Shaping a nanobody to a DUF768 protein

How does a binder grip a surface where acidic side chains, exposed phenylalanines and a stretch of open backbone lie close together? Charges and backbone groups need partners when they leave water, while aromatic rings favor nonpolar cover. This is the problem posed by a site on a DUF768 domain-containing protein from Alphaproteobacteria.

Target sequence: MDVHTTKFITDWTTEHAPPGAVRDRRVEASRLAARLLNHGATKGLEREDIEEAIGADLEFYMFQAISKAMKQHNGMSDRALRDTPRLRGTLHLSI

Starting nanobody: DVQLVESGGGLVQPGGSLRLSCAASESLSRLLTMAWYRQGPGEQRELVAVITSRLTTVYADSVKGRFTISRDNAKNMVYLLMSNLRPEDTAVYYCNRFNAEPWGQGTQVTVSS

Modelled complex:
Amino acid sequence: MDVHTTKFITDWTTEHAPPGAVRDRRVEASRLAARLLNHGATKGLEREDIEEAIGADLEFYMFQAISKAMKQHNGMSDRALRDTPRLRGTLHLSI
Amino acid sequence: DVQLVESGGGLVQPGGSLRLSCAASESLSRLLTMAWYRQGPGEQRELVAVITSRLTTVYADSVKGRFTISRDNAKNMVYLLMSNLRPEDTAVYYCNRFNAEPWGQGTQVTVSS
Repeated sequence: MDVHTTKFITDWTTEHAPPGAVRDRRVEASRLAARLLNHGATKGLEREDIEEAIGADLEFYMFQAISKAMKQHNGMSDRALRDTPRLRGTLHLSI
Repeated sequence: DVQLVESGGGLVQPGGSLRLSCAASESLSRLLTMAWYRQGPGEQRELVAVITSRLTTVYADSVKGRFTISRDNAKNMVYLLMSNLRPEDTAVYYCNRFNAEPWGQGTQVTVSS
């Protein structure tokens, strides 16, 4: 396992995960995965290299990253979340 | 292509337990992320539990503390142990890789008095 590759993936994902609630985490996970694959390709990384480094399917990894970013956003912006109607209807699952 | 066959469903009273099984047609050690999904009457299919190749598990809030996902790579099996079942757990349960197709037949779980 290449620690340089693992750090690249984790840093990129943390920086690019959506900062708030999303309507469909699976759709956003697929979009985020595609963005990482495109960026990784410019650095010679294929899906197989990335998935070996993270130990999971890339889309699931991104699904988790989006879920974590959403929870951190909720905790840091609780007042804003209570006042934002679109967040009331978008997420009731915690995974 | 990997074939996945679900079994172990049935009729159970509220508070009861069931263990679902998922048999894979090829080595499970190469399947990074396995999951159980369920689809209730008139509902969309939802993710219930996930287990990674590193044995990290994640659960939907509605089943935390009641359901346990596990995998046995030597036997090419994934399991879902369901305890303290509720009528709301009534659904067809599917095993699959995360974000993959096609879906198997599933196994029906019915929780009713």

All structures and binding outcomes here come from computation rather than measurement. Numbering runs sequentially along each chain, without an antibody scheme. Every swap is in the binder, and each trial is compared with the template, the best design so far.

Trial 1 swaps R to F at position 54, in CDR2, where the arginine hydrogen-bonds to the backbone of target A53 and lies against G55. Is this variant predicted to bind more strongly?

Prediction: Yes, it appears to, and it becomes the template. The ring rests on target A53, I54 and G55. The pose shifts, adding a hydrogen bond from binder T33 to target D57 and contact between binder V58 and target Q64. Broad nonpolar cover probably suits this patch better than a flexible, charged chain.

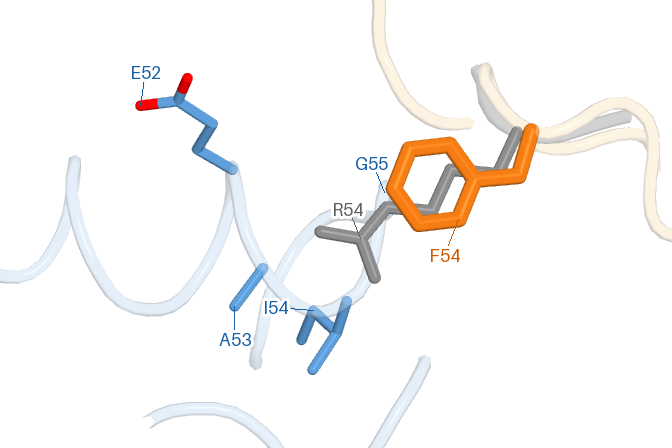
R to F at position 54 beside target A53, I54 and G55, with the old side chain gray, the new one orange and the target blue. The close-ups each come from a single predicted structure, whose polar contacts are dashed; only those that persist from model to model count as bonds in the text.

Trial 2 swaps L to R at position 32, in CDR1, where the leucine touches target E51, A56 and D57. Is this an upgrade?

Prediction: No, a downgrade, and the template stays. No reliable pose emerges. Arginine looks like a natural partner for the nearby acids, so the contacts leave this result unexplained.

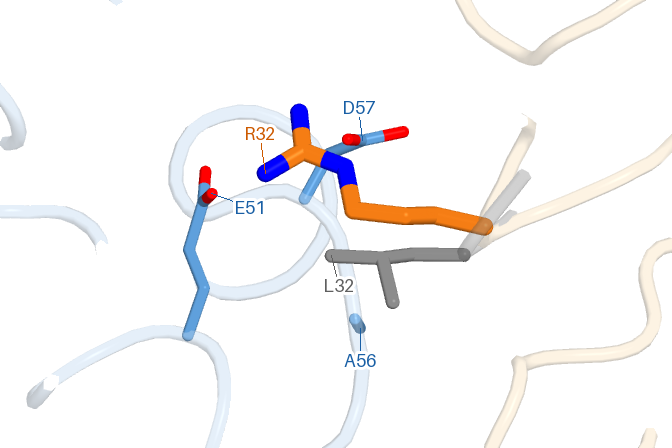
L to R at position 32, with target E51, A56 and D57.

Trial 3 swaps T to R at position 33 and F to T at position 54. Binder T33, in CDR1, hydrogen-bonds to target D57 and touches F60, while binder F54 covers target A53 through G55. Is the pair harmful or helpful?

Prediction: Very harmful, apparently, and it is dropped. The complex has no dependable arrangement. Crowding at 33 or lost cover at 54 could be responsible.

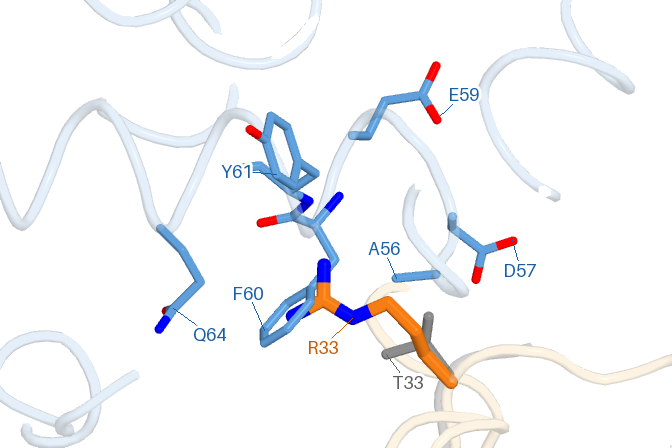
T to R at position 33, with target D57, E59 and F60.

Trial 4 swaps T to Y at position 52, a CDR2 residue nestled against target A56 and F60. Does this damage the interface?

Prediction: Yes, binding likely suffers badly, so threonine stays. The variant finds no convincing placement, perhaps because a tyrosine ring needs more room than this spot offers.

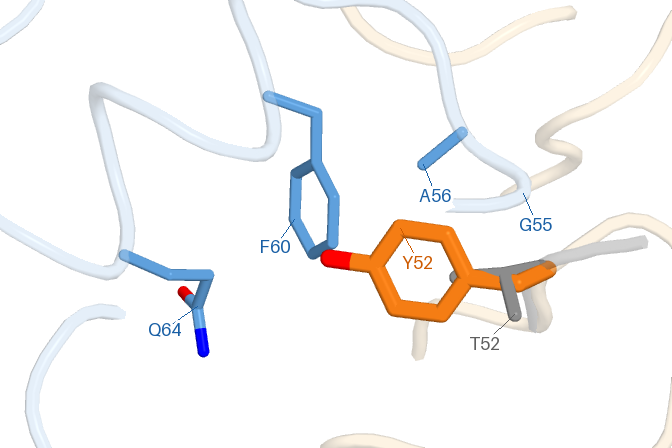
T to Y at position 52, with target A56 and F60.

Trial 5 swaps L to I at position 32, where the leucine meets target E51, A56 and D57. Is tighter binding expected?

Prediction: No, it appears far weaker, and the swap is discarded. The pose becomes uncertain. The two residues are equally large, so shape may matter: isoleucine branches closer to the backbone.

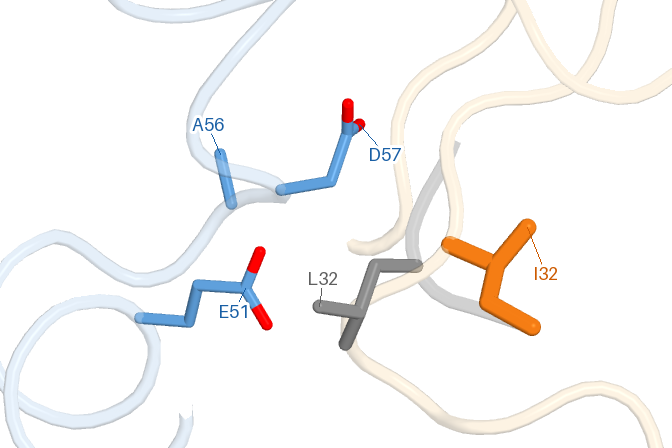
L to I at position 32, with target E51, A56 and D57.

Trial 6 swaps N to W at position 99, in CDR3, where the asparagine only grazes target R26. Is this an upgrade?

Prediction: Yes, an upgrade, and it joins the template. Tryptophan settles against target R26, plausibly because an electron-rich ring suits arginine's flat, positive end. The pose shifts, and the gain comes although binder L32 and T33 each give up a contact with target D57.

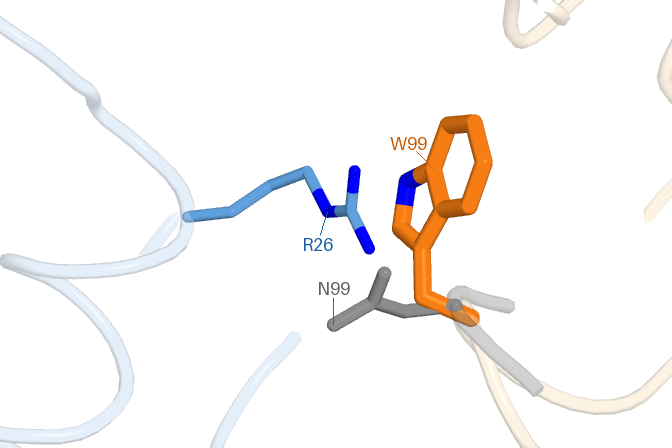
N to W at position 99, with target R26.

Trial 7 swaps L to R at position 32 and T to R at position 57. Binder L32 now touches target E51 and A56, while T57, in CDR2, has no lasting contact. Is the pair harmful or helpful?

Prediction: Helpful, apparently, and both are kept. Binder R32 forms a salt bridge with target E48, hydrogen-bonds to the backbone of E51 and lies along G55 and A56. Binder R57 just brushes target L91 and H92. In the shifted pose, binder L47, V58 and Y59 engage the target's tail at L93 and I95. Since R32 fared worse in trial 2, its value may depend on W99 or R57, and neither new arginine can take sole credit.

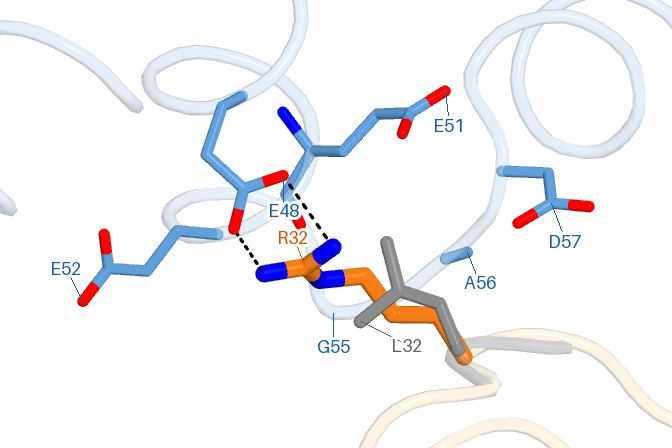
L to R at position 32, with target E48, E51, G55 and A56.

Trial 8 swaps R to Y at position 32 and F to T at position 54. Binder R32 pairs with target E48, and binder F54 touches target A53, I54, G55 and R88. Do these swaps damage the interface?

Prediction: Yes, binding likely suffers severely, and neither is kept. No trustworthy pose remains. Losing the charge, the ring's cover, or both could explain it.

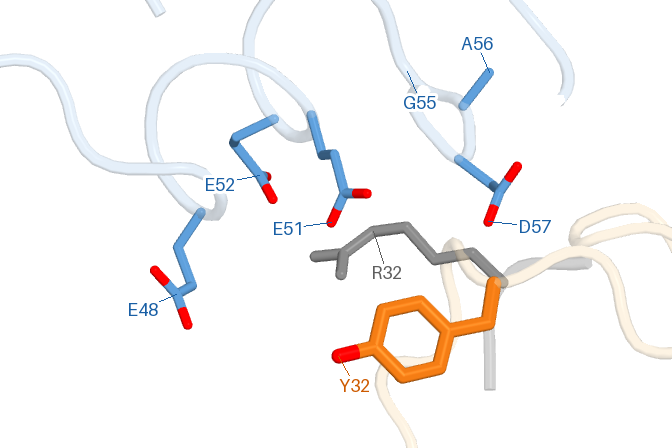
R to Y at position 32, with target E48, E51 and E52.

Trial 9 swaps V to T at position 58, where the CDR2 valine touches target F60, Q64 and L93 through I95. Is this variant predicted to bind more strongly?

Prediction: No, it appears comparable, so the template stands. Threonine retains only the contact with target I95, while binder R97 gains a salt bridge to target D57. These changes may offset each other.

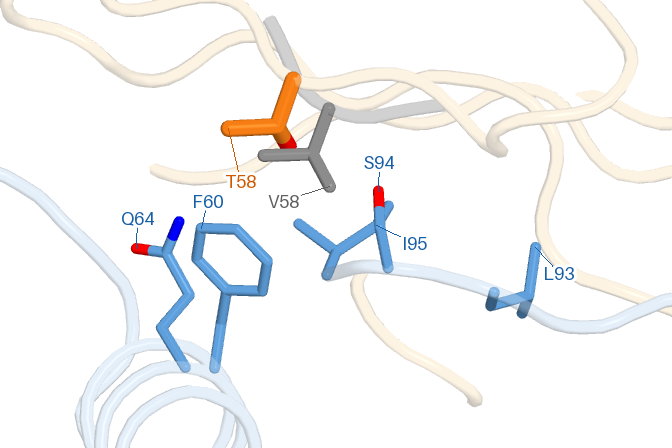
V to T at position 58, with target F60, Q64 and L93 through I95.

Trial 10 swaps T to V at position 33 and V to I at position 58. Binder T33 hydrogen-bonds to the backbone of target D57 and touches F60, while V58 sits between target F60 and the tail. Is this an upgrade?

Prediction: No, a downgrade, and both are set aside. Binder V33 touches target A56 and F60 and bonds to D57 through its own backbone, while I58 touches only F60. Binder T52 loses its contacts, and Y59 its bond to target I95. The missing hydroxyl or the extra bulk may loosen the fit.

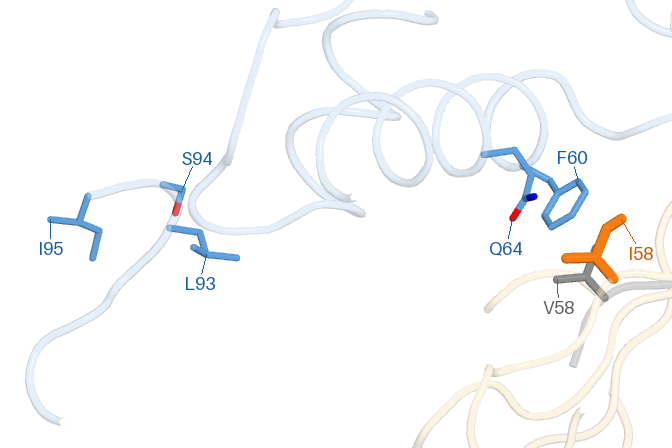
V to I at position 58, with target F60, Q64 and L93 through I95.

Trial 11 swaps R to H at position 32, where the arginine reaches target E48 and the backbone of E51. Is this harmful or helpful?

Prediction: Very harmful, apparently, so arginine stays. The binder has no clear pose. Histidine is shorter and mostly uncharged at neutral pH, making it a doubtful partner for target E48.

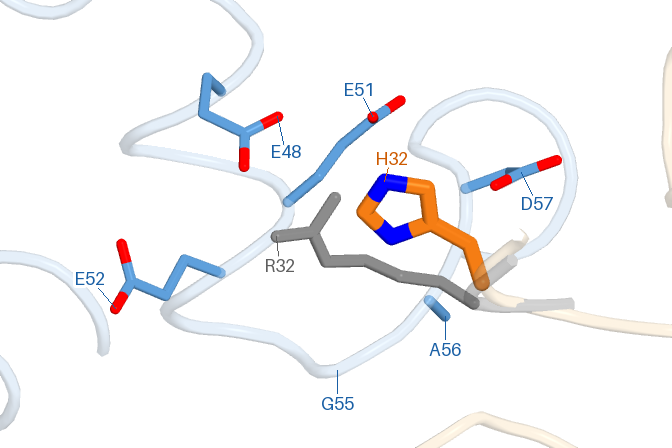
R to H at position 32, with target E48, E51 and E52.

Trial 12 swaps S to A at position 53, in CDR2, where the serine bonds to the backbone of target G55 through both its backbone and its hydroxyl. Does this damage the interface?

Prediction: No, binding likely holds, though the template is unchanged. Alanine keeps the backbone bond and rests on target G55, suggesting the hydroxyl is dispensable. Binder R97 gains a salt bridge to target D57, while contacts with target S94 and I95 are lost.

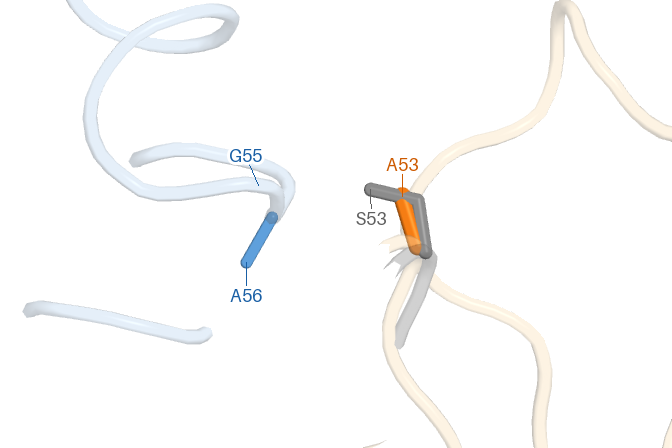
S to A at position 53, with target G55 and A56.

Trial 13 swaps R to K at position 32 and S to T at position 53. Binder R32 engages target E48, E51, G55 and A56, and S53 bonds to G55. Is tighter binding expected?

Prediction: No, it appears much weaker, and the pair is dropped. Lysine makes only a salt bridge with target E51. Threonine still bonds to target G55 but loses the backbone-to-backbone link, and binder F54 leaves target A53. Charge alone may not replace arginine, or threonine's branch may disturb the loop.

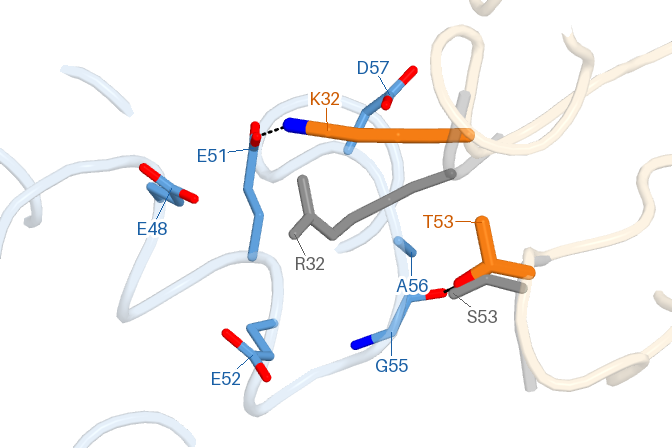
R to K at position 32 and S to T at position 53, with target E48, E51 and G55.

Trial 14 swaps S to A at position 53 and V to S at position 58. Binder S53 bonds to target G55, and V58 touches target F60, Q64 and the tail. Is this an upgrade?

Prediction: Yes, an upgrade, and both enter the template. Binder A53 keeps the backbone link to target G55. Binder S58 hydrogen-bonds to target Q64 and touches L93 and I95, and binder V50 now reaches I95 too. Alanine alone made little difference, which points to the small, polar serine, though the two may act together.

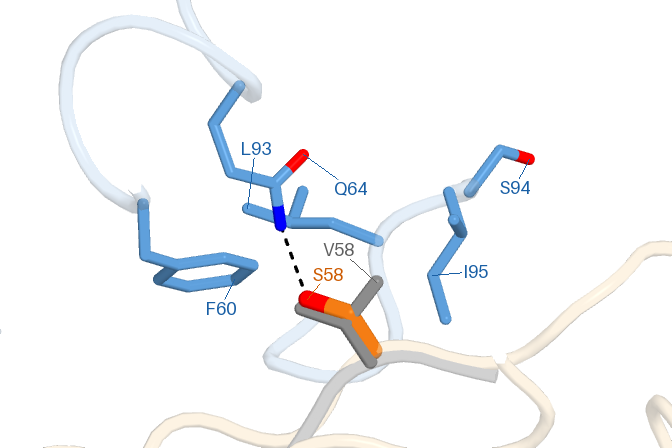
V to S at position 58, with target Q64, L93 and I95.

Trial 15 swaps S to P at position 58 and Y to D at position 59. Binder S58 bonds to target Q64, while Y59 touches target H92 and pairs its backbone with L93 and I95. Is this harmful or helpful?

Prediction: Very harmful, apparently, and neither is kept. In a shifted pose, proline merely skims target G89 and aspartate has no stable partner. Binder L47, V50 and R57 also release the tail. Proline may distort the strand-like pairing, or the tyrosine ring may be missed.

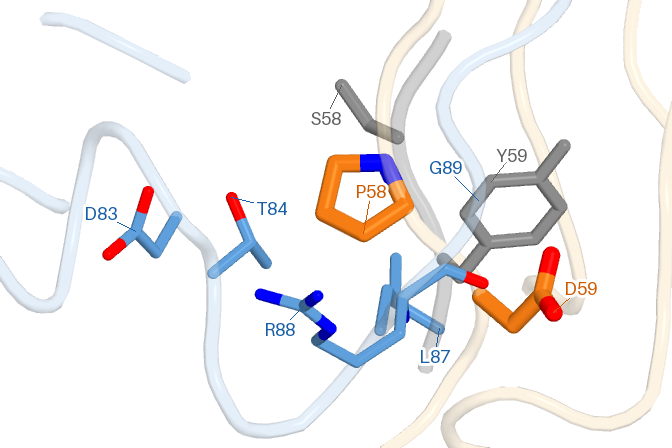
S to P at position 58 and Y to D at position 59, with the old binder overlaid on the new pose near target L87, R88 and G89.

Trial 16 swaps F to G at position 54, where the ring covers target M1, A53, I54 and G55. Does this damage the interface?

Prediction: Yes, binding likely suffers greatly, so phenylalanine stays. No credible pose is found. Glycine removes the cover and may loosen CDR2, supporting the idea that this position needs a large side chain.

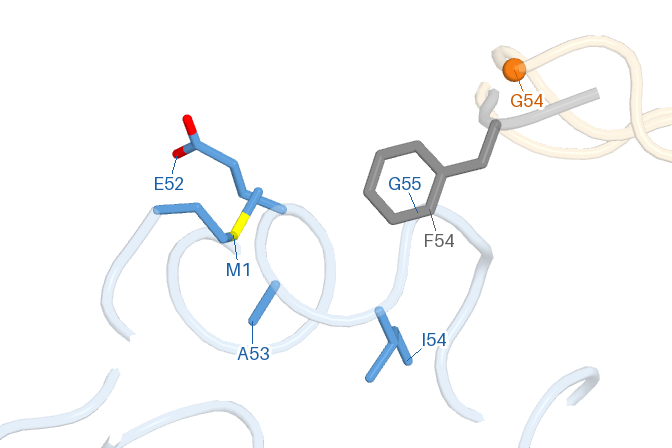
F to G at position 54, with target M1, A53, I54 and G55.

Trial 17 swaps R to T at position 32 and T to Y at position 33. Binder R32 now bridges target E48 and E51, and T33 meets target D57 and F60. Is this variant predicted to bind more strongly?

Prediction: No, it appears far weaker and is discarded. Its placement is unresolved. Threonine cannot form the salt bridges, and tyrosine may overfill position 33; either could suffice.

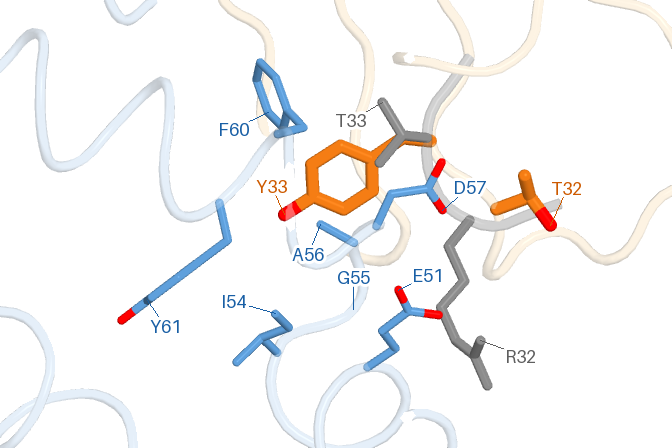
R to T at position 32 and T to Y at position 33, with target E51, D57 and F60.

Trial 18 swaps T to S at position 33 and W to N at position 99. Binder T33 touches target D57 and F60, and W99 lies against target R26. Is this an upgrade?

Prediction: No, a steep downgrade, and the template stands. No firm pose results. Undoing the gain of trial 6 plausibly contributes, but threonine's lost methyl group may matter too.

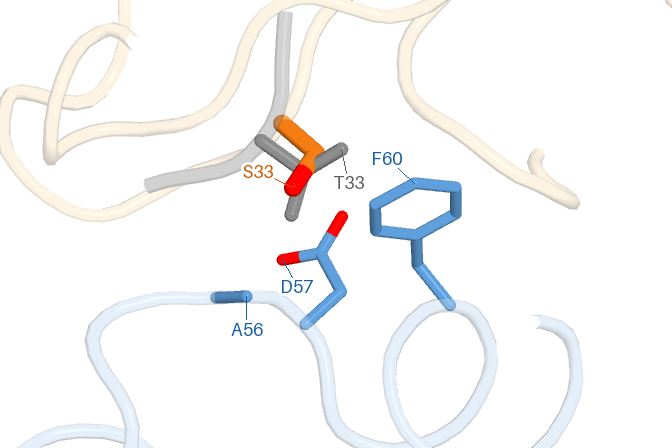
T to S at position 33, with target A56, D57 and F60.

Trial 19 swaps T to R at position 33, where the threonine bonds to the backbone of target D57 and touches F60. Is this harmful or helpful?

Prediction: Very harmful, apparently, so threonine stays. The pose is unreliable. Despite the nearby acids, arginine probably lacks room here, which may also account for trial 3.

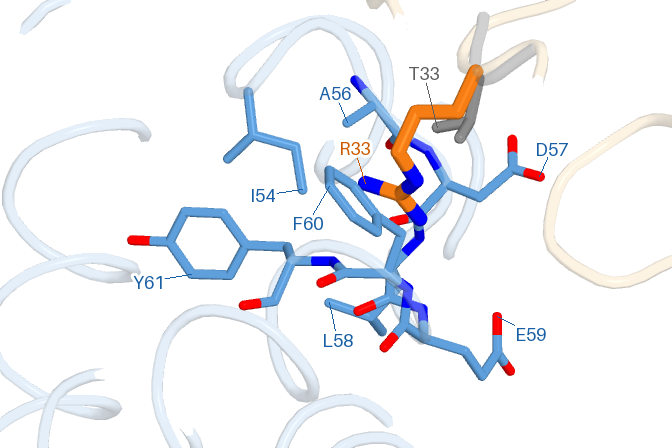
T to R at position 33, with target D57, E59 and F60.

The best design overall comes from trial 14 and carries R32, A53, F54, R57, S58 and W99. It is predicted to bind far better than the starting nanobody, with moderate confidence in the modelled interface.

Final sequence: DVQLVESGGGLVQPGGSLRLSCAASESLSRLRTMAWYRQGPGEQRELVAVITAFLTRSYADSVKGRFTISRDNAKNMVYLLMSNLRPEDTAVYYCNRFWAEPWGQGTQVTVSS

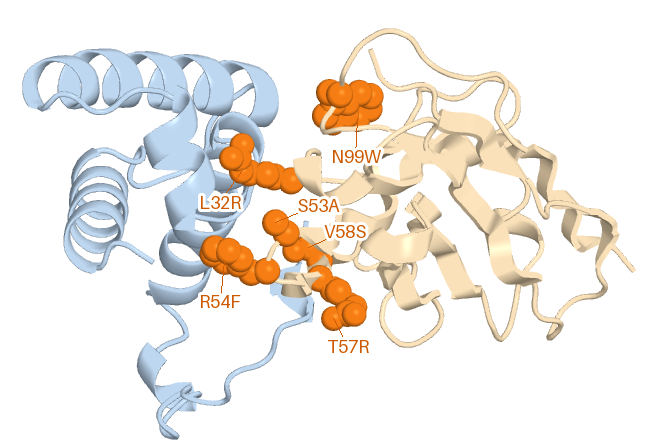
The final complex, with the target pale blue, the binder pale orange and side chains that differ from the start as orange spheres.

What does this target want from a binder? The predictions favor large rings at two binder positions: F54 over target A53 through G55, and W99 against target R26. With W99 and R57 present, they favor arginine at binder position 32, reaching target E48 and E51. Binder T33, V50, T52 and F98 surround target F60, and compact threonines appear to suit 33 and 52.

They also favor alanine or serine at binder position 53, preserving the backbone bond to target G55, and, alongside that alanine, serine at 58 facing target Q64. Binder R57 and Y59 pair their backbones with the target's tail. The swaps to avoid, on these predictions, are those that add bulk at 33 or 52, remove the ring at 54, replace the established arginine at 32, or disrupt the pairing with the tail.